A surface that mixes greasy side chains with charged ones poses a chemical problem: a binder must cover the hydrocarbon while compensating every polar group it takes away from water. The target here, a DUF5655 domain-containing protein, offers such a patch across its helices, strands and loops, and the binder is a nanobody. The structures are computed, and each effect on binding is a judgment drawn from the predicted interface, with nothing measured.

Target sequence: MEIDSVIKEANSIADKYSLELIKIDRTDNTISLRLIIDNEVFIKIYGNTEKDKLNLTLVFRRKRIYGCDSESGKNHCHPFDDPDRHIFIKGRKSIQEFVQESMKFLEETCLL

Starting nanobody: QVQLQESGGGLVQPGGSLRLSCAASGLTFNKYSASWYRQAPGKERELVATTTWLLGTTQYADSVKGRFTISRDNAKNTVSLQMNSLKPEDTAVYYCNLLRKLTSSDTDYWGQGTQVTVSS

The predicted pose of the binder on its target:
């Protein structure tokens, strides 16, 4: 995982959905981004190259309502209906896939 | 203040076409789902077509599928309904609706309506 690749993919997604992308922080080994969907509704993207970590979180009104974390080949998601539960997955959840799922959930549940 | 201005209604022969337009001001239009409803005399208001703000997903009443097309232009703050192959049964007052879901309550706005009459 490369930080510049994470940023490039996030920019592409922001353009695709007409969302604002905010860079929160960047170091040599980490990147923190937010894709803004609406007031108090955003997707957090956190990457750490030392840990081979990608953490994706859908935040709604200060609550994490969906999340996926991948670290060194260990991958899991916290489902919409039970954020304490771990659902293990075989591959890394991509930023594009996570964003698409998040937006579909927001529309289908009429949260937006 | 929020204003919705509908246009494009009128009298048309069966098989004809009309294009309704709804221009919105006083709100952040691209954060609203947009819909067209219609109400014929003596009937309840019914959903005709909707398009969502986030994904642009469209839905249509079965009675208009294949004949009507909803579209939106966020740069012009407008939503439109192209109505083709019109039938007498499409005669109604058509209303524009903009809906934004918030926390535990909805915020929506309605136009005043535009008359569509399909008659020989």
């Amino acid at each position: 995982m490369e930080i510049d690749s994470v940023i490039k993919e996030a920019n592409s997604i922001a353009d695709k959905y007409s969302l604002e992308l905010i860079k929160i922080d960047r170091t040599d080994n980490t990147i923190s981004l937010r894709l803004i969907i609406d007031n108090e509704v955003f997707i957090k993207i956190y990457g750490n190259t030392e840990k081979d970590k990608l953490n994706l979180t859908l935040v709604f009104r200060r609550k994490r309502i969906y999340g996926c974390d991948s670290e060194s080949g260990k991958n899991h998601c916290h489902p919409f209906d039970d954020p304490d539960r771990h659902i293990f997955i075989k591959g890394r959840k991509s930023i594009q896939e996570f964003v698409q799922e998040s937006m579909k959930f927001l529309e289908e549940t009429c949260l937006l | 203040q929020v204003q919705l201005q509908e246009s494009g209604g009128g009298l048309v022969q069966p098989g004809g076409s009309l294009r309704l337009s709804c221009a919105a001001s006083g709100l952040t239009f691209n954060k609203y789902s947009a819909s067209w409803y219609r109400q014929a005399p003596g009937k309840e208001r019914e959903l005709v077509a909707t398009t969502t703000w986030l994904l642009g997903t469209t839905q249509y009443a079965d009675s208009v599928k294949g004949r009507f097309t909803i579209s939106r232009d966020n740069a012009k703050n407008t939503v439109s309904l192209q109505m083709n192959s019109l039938k007498p049964e499409d005669t109604a007052v058509y209303y524009c609706n903009l809906l934004r879901k918030l926390t535990s309550s909805d915020t929506d706005y309605w136009g005043q309506g535009t008359q569509v009459t399909v008659s020989s």

Numbering runs sequentially along each chain, without an antibody scheme. Every edit is to the nanobody, and each variant is made from the best design so far, the incumbent, and compared with it.

How is binding affected by Leu55→Ile? Negatively, the prediction says. In CDR2, Leu55 lies against the target's helical residues Tyr17, Met103, Lys104 and Glu107, and its backbone hydrogen-bonds to Glu107. Isoleucine is equally greasy but branches nearer the backbone, and the variant cannot be placed reliably on the target. Shape seems to matter in these surroundings, and the starting design stays.

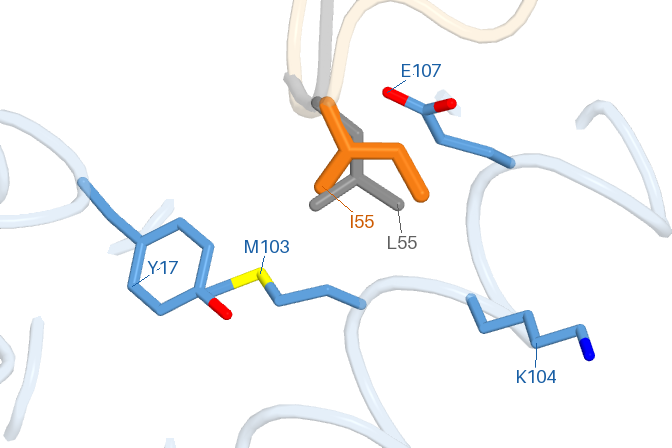
Leu55→Ile near target Tyr17, Met103, Lys104 and Glu107, with the old side chain gray, the new one orange and the target's residues blue. Dashes in these pictures mark polar contacts in a single prediction; the text counts only contacts that most of the models share.

After Thr52→Asn/Leu54→Lys/Leu102→Asp, does the nanobody bind more or less avidly? Less avidly, by the prediction. Thr52 hydrogen-bonds to the target's Glu107, Leu54 rests against its Met103 and Glu107, and Leu102 in CDR3 has no regular partner. The variant finds no dependable binding position. Burying a charge beside methionine could be costly, though the edits cannot be judged separately.

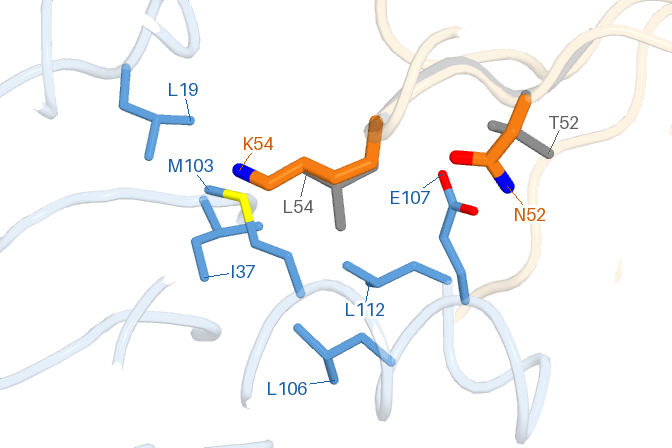
Leu54→Lys and Thr52→Asn, overlaid on the earlier design's pose, near target Met103, Glu107 and Leu112.

Is the Gly56→Ser/Arg100→Gly/Leu102→Val variant a stronger or weaker binder than the incumbent? Weaker, as computed. Gly56 only brushes the target's Glu107 and Leu102 is unengaged, but Arg100 in CDR3 forms a salt bridge with the target's Asp38. Glycine cannot supply that charge, which is one possible reason the modelled complex becomes uncertain.

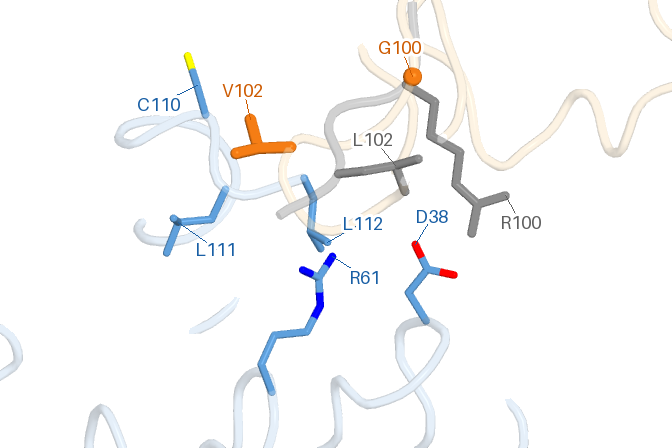
Leu102→Val and Arg100→Gly, overlaid on the earlier design's pose, near target Asp38, Arg61 and Leu112.

What does Lys101→Arg/Thr103→Gly/Thr107→Ser do to binding? Little, the model suggests. Arginine keeps the long, positive character of Lys101 and leans on the same target loop residues, Cys110 and Leu112. Glycine retains only a trace of Thr103's contact with the target's Arg61, and nanobody position 107 has no lasting contact either way. These CDR3 edits are not kept.

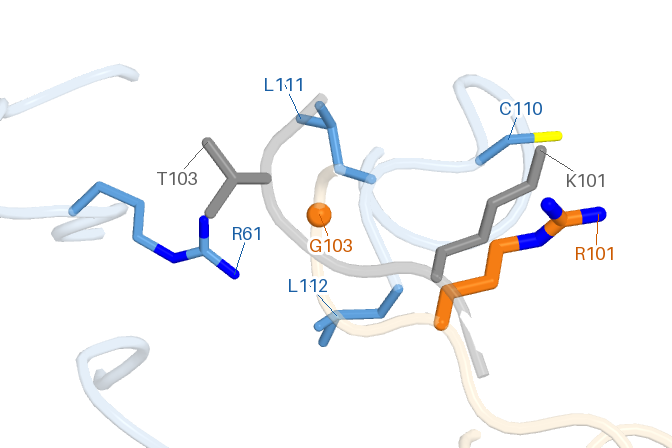
Lys101→Arg and Thr103→Gly near target Arg61, Cys110 and Leu112.

With Lys31→Tyr/Leu55→Lys/Thr57→His, is binding more or less avid? It is predicted to be less avid. Lys31 in CDR1 hydrogen-bonds to the backbone of the target's Ile37, Leu55 covers the helical patch, and Thr57 hydrogen-bonds to the target's Glu107. With all of them replaced, no clear docking emerges. Lysine at 55 might clash in charge with the target's Lys104, but any of the edits could be responsible.

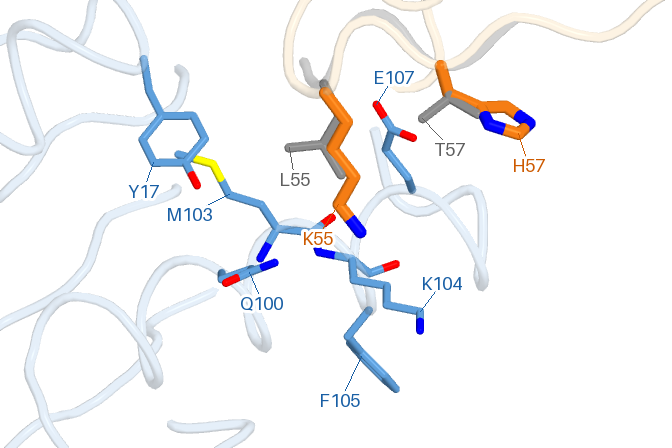
Leu55→Lys and Thr57→His, overlaid on the earlier design's pose, near target Tyr17, Met103, Lys104 and Glu107.

Does Leu55→Phe/Arg100→Lys/Leu102→Val make a stronger or weaker binder? A weaker one, in the model. Phenylalanine puts a rigid ring where leucine meets the target's Tyr17 and Met103, while lysine offers the target's Asp38 the same charge as arginine with a different reach and geometry. Leu102 has no stable contact to lose. Conservative as the edits look, together they leave the placement in doubt.

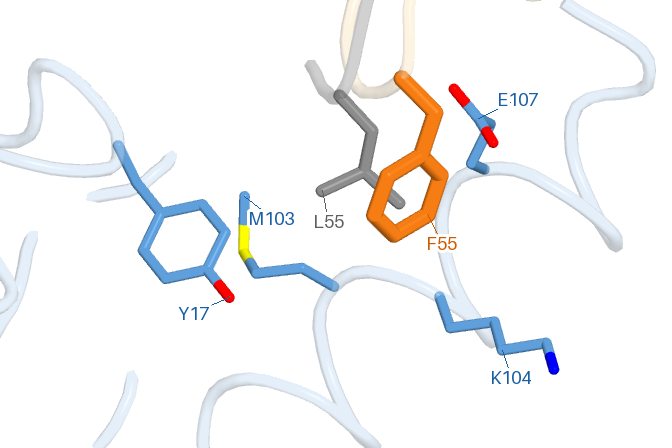
Leu55→Phe near target Tyr17, Met103, Lys104 and Glu107.

How does binding respond to Ser33→Asn? Positively, according to the prediction. Ser33 in CDR1 makes no consistent contact, whereas the longer asparagine just reaches Leu112, the last residue of the target sequence. An amide could suit the exposed backbone there, though so faint a contact hardly explains the gain. This variant becomes the incumbent.

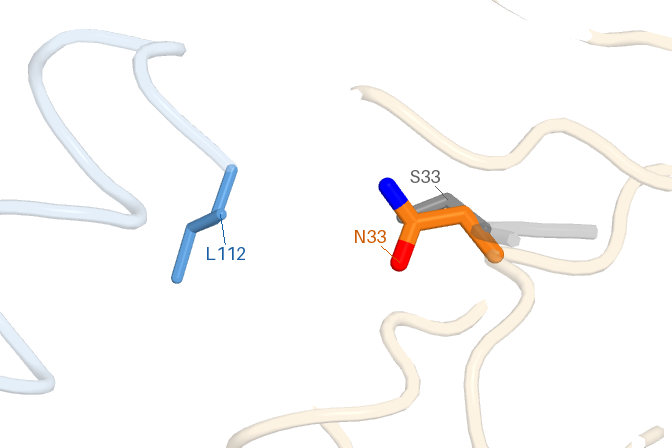
Ser33→Asn beside target Leu112.

After Thr57→Ile, does the nanobody hold the target more or less avidly? Less avidly, the computation indicates. Threonine's hydroxyl hydrogen-bonds to the target's Glu107, while isoleucine has no hydroxyl and only skims Glu107 and Glu108. Elsewhere, Asn33 gains a hydrogen bond to the backbone of the target's Leu112, and Leu54's backbone gains one to Glu107. Here, apparently, these do not repay a polar bond traded for loose contact, and the edit is dropped.

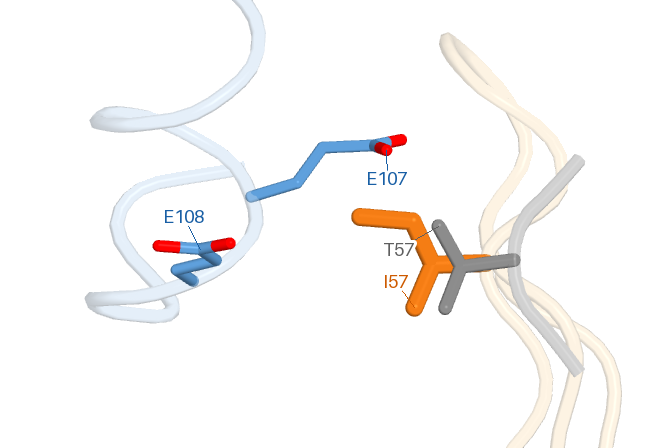
Thr57→Ile beside target Glu107 and Glu108.

Is the Trp53→Phe/Leu54→Met/Leu55→Tyr variant stronger or weaker than the incumbent? It is predicted to be far weaker. These CDR2 residues form a hydrophobic ridge, with Trp53 on the target's Leu112, Leu54 spanning its Met103, Glu107 and Leu112, and Leu55 reaching its Tyr17. The replacements remain largely nonpolar, yet no trustworthy arrangement results, which suggests that greasiness without the matching contour is insufficient.

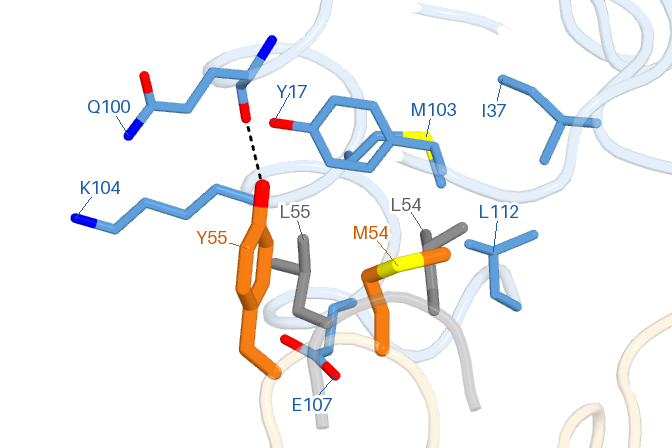
Leu55→Tyr and Leu54→Met near target Tyr17, Met103, Glu107 and Leu112.

How is binding affected by Thr52→Arg/Trp53→Met/Thr57→His? Very negatively, as modelled. Both threonines hydrogen-bond to the target's Glu107, and Trp53 covers its Leu112. Arginine might seem a natural partner for glutamate, but it needs much more room than threonine, as does histidine, and methionine lacks tryptophan's broad face. The variant has no settled placement, and the blame cannot be divided.

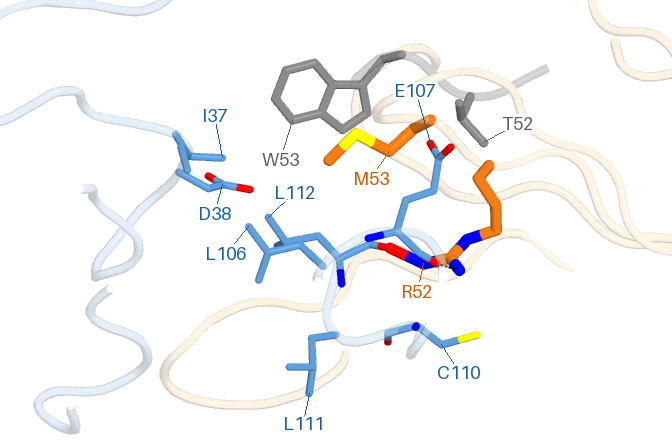
Thr52→Arg and Trp53→Met near target Ile37, Glu107 and Leu112.

Following Asn33→Arg/Leu55→Tyr/Thr103→Asn, is binding more or less avid? Much less avid, by the prediction. Asn33 and Thr103 only graze the target, at Leu112 and Arg61 respectively, while Leu55 is closely engaged with the helical patch. The model cannot position this variant with assurance. Tyrosine at 55 has now appeared in two large losses, hinting that its ring fits poorly, although it is never tested alone.

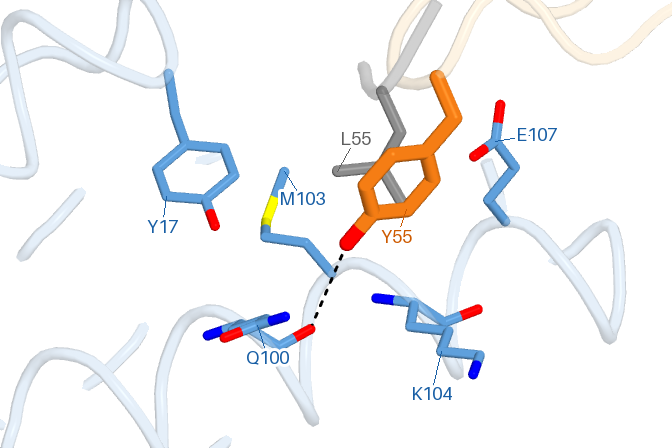
Leu55→Tyr near target Tyr17, Met103, Lys104 and Glu107.

Is the Lys31→Trp variant a stronger or weaker binder? Far weaker, the model says. Lysine's slender chain delivers a hydrogen bond to the backbone of Ile37, on a target strand. After this single edit the docking is unresolved, plausibly because a bulky ring system cannot bring a donor to the same spot.

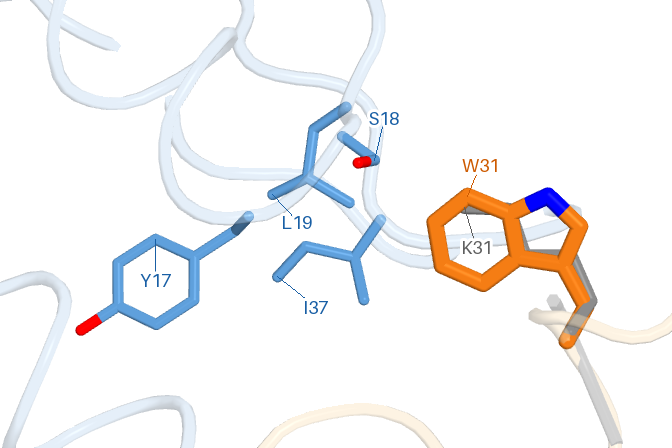
Lys31→Trp, overlaid on the earlier design's pose, near target Tyr17, Leu19 and Ile37.

What happens to binding with Leu55→Ala? It is predicted to suffer badly. Alanine's methyl group is too short to replace leucine against the target's Met103 and the hydrocarbon stem of its Lys104, and no convincing complex forms. The backbone group that bonds to the target's Glu107 is still available, so the side chain itself seems necessary.

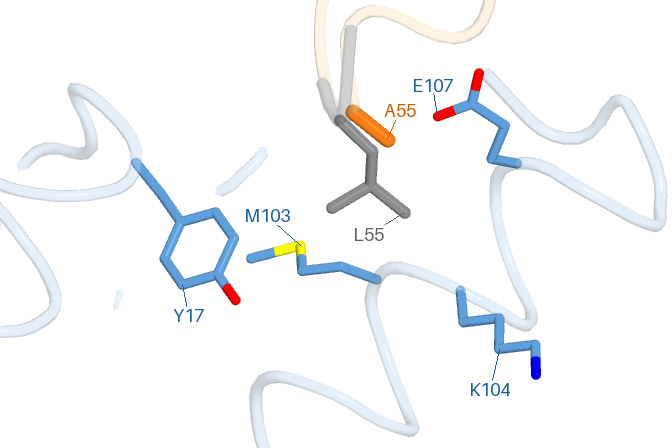
Leu55→Ala near target Tyr17, Met103, Lys104 and Glu107.

After Leu55→Gly, does the nanobody bind more or less avidly? Far less avidly, as computed. Glycine removes the side chain covering the target's helical patch and may also loosen CDR2. The binding position is again indeterminate, consistent with a need for nonpolar bulk here.

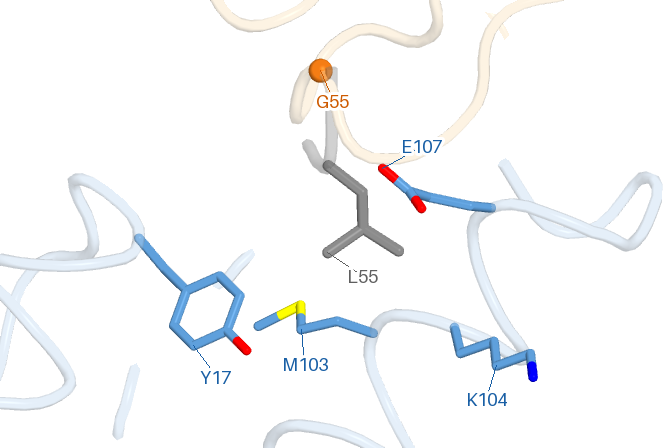
Leu55→Gly near target Tyr17, Met103, Lys104 and Glu107.

Is the Asp106→Glu variant stronger or weaker than the incumbent? Neither, as the prediction puts them about on par. This CDR3 position keeps its negative charge and makes no sustained target contact with either acid. Leu54 loses its side-on contact with the target's Glu107, without evident cost. The incumbent stays.

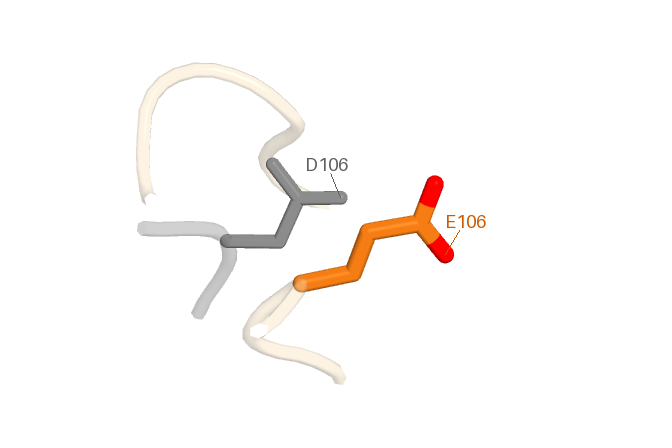
Asp106→Glu, with no target residue close enough to be drawn.

How is binding affected by Thr103→Ser? It isn't, really, in the model. Both small alcohols make only glancing contact with Arg61 in a target loop, so threonine's extra methyl group seems to contribute little. The edit is not carried forward.

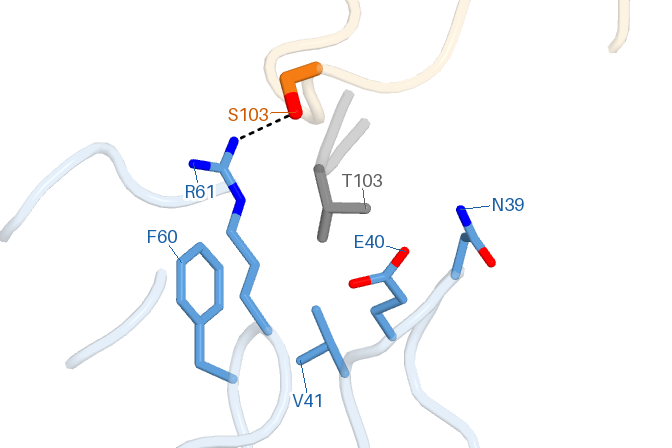
Thr103→Ser near target Asn39, Phe60 and Arg61.

With Leu54→Lys/Thr57→Phe/Ser104→Lys, is the target bound more or less avidly? Much less avidly, the prediction indicates. Lysine brings charge to where Leu54 lies between the target's Met103 and Leu112, and phenylalanine replaces Thr57's hydrogen bond to the target's Glu107 with a large ring. The nanobody's Ser104 has no regular partner. No credible docking remains, and the CDR2 edits are the likelier causes.

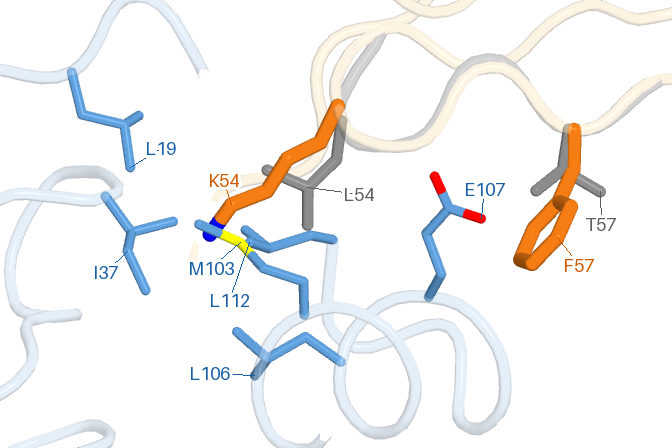
Leu54→Lys and Thr57→Phe, overlaid on the earlier design's pose, near target Met103, Glu107 and Leu112.

Is the Leu55→Ile/Thr57→Ile/Lys101→Arg variant a stronger or weaker binder than the incumbent? Far stronger, as predicted, and it takes over. Ile55 gives up the target's Tyr17 but still meets Met103 and Lys104 and keeps the backbone hydrogen bond to Glu107. Ile57 exchanges threonine's hydrogen bond for close packing along the target's Glu107 and Glu108. Where Lys101 simply rests on the target's Leu112, arginine lies against Cys110 and Leu112 and hydrogen-bonds to the backbone of both, a job suited to its guanidinium group.

Elsewhere, Lys31 gains a salt bridge with the target's Asp38, Asn33 bonds to the backbone of its Leu112, and Trp53's backbone bonds to its Glu107. Each isoleucine loses ground when tried alone, and Arg101 has appeared in a neutral variant, so the benefit seems to depend on the combination, perhaps through a small reseating of the loops.

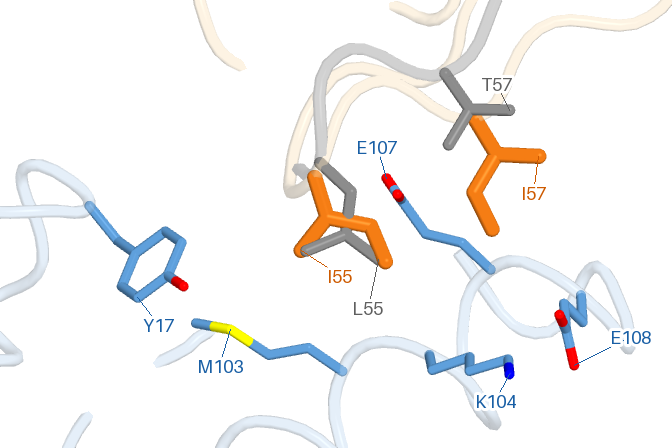
Leu55→Ile and Thr57→Ile near target Met103, Lys104, Glu107 and Glu108.

How does Leu102→Met/Thr103→Asn/Thr107→Pro affect binding? Positively, by the prediction, and these edits are kept too. In the incumbent, Leu102 now lies against the target's Asp38, Phe60 and Leu112, with a backbone hydrogen bond to Asn39. The longer, flexible methionine keeps that bond, leaves Leu112, and spreads across Asp38, Asn39, Val41, Phe60 and Arg61. Asn103 lightly touches the target's Asn39 where threonine had no partner, position 107 stays uninvolved, and Lys31 loses its salt bridge. Methionine's wider coverage may explain the gain, but no variant isolates it.

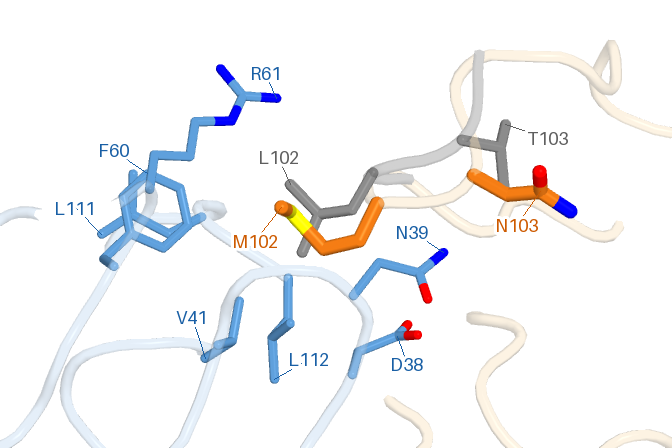
Leu102→Met and Thr103→Asn near target Asp38, Asn39, Val41, Phe60 and Arg61.

The best design overall thus carries Ser33→Asn/Leu55→Ile/Thr57→Ile/Lys101→Arg/Leu102→Met/Thr103→Asn/Thr107→Pro. It is predicted to bind far better than the starting nanobody, and its interface is modelled with confidence.

Final nanobody: QVQLQESGGGLVQPGGSLRLSCAASGLTFNKYNASWYRQAPGKERELVATTTWLIGITQYADSVKGRFTISRDNAKNTVSLQMNSLKPEDTAVYYCNLLRRMNSSDPDYWGQGTQVTVSS

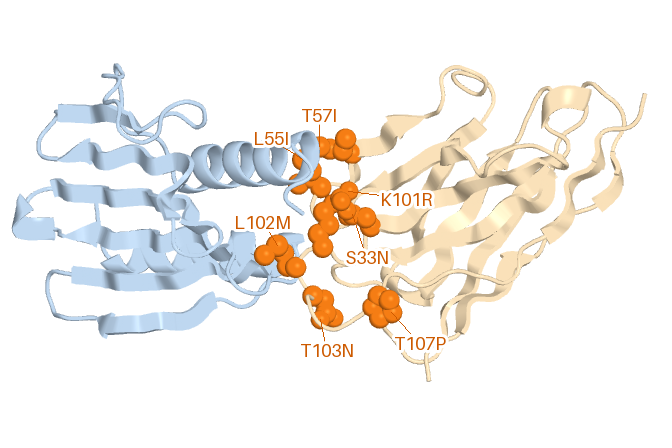
The whole final complex, with the target pale blue, the nanobody pale orange and the side chains that differ from the start as orange spheres.

For this target, the predictions favor a CDR2 that surrounds the target's Glu107 with hydrogen bonds, from Thr52 and the backbone of residues 53 to 55, while covering the nonpolar surface nearby. Trp53 and Leu54 serve the target's Leu19, Ile37, Met103 and Leu112 between them. Position 55 needs a medium-sized aliphatic side chain against the target's Met103 and Lys104: leucine with Thr57 or, better, isoleucine together with Ile57 and Arg101.

Around that core, they favor donors for the target's backbone, with Lys31 reaching Ile37, Asn33 reaching Leu112, and Arg101 reaching Cys110 and Leu112. Arg100 supplies a positive partner for the target's Asp38, and a flexible hydrophobic side chain at 102 suits its Val41 and Phe60. Nanobody positions 103, 106 and 107 appear tolerant of the modest changes tried.

The predictions argue against shrinking position 55, putting tryptophan at 31, or introducing either isoleucine alone. Added positive charges or new rings in CDR2, and replacements for Arg100, also look unfavorable, although that evidence comes only from combined edits.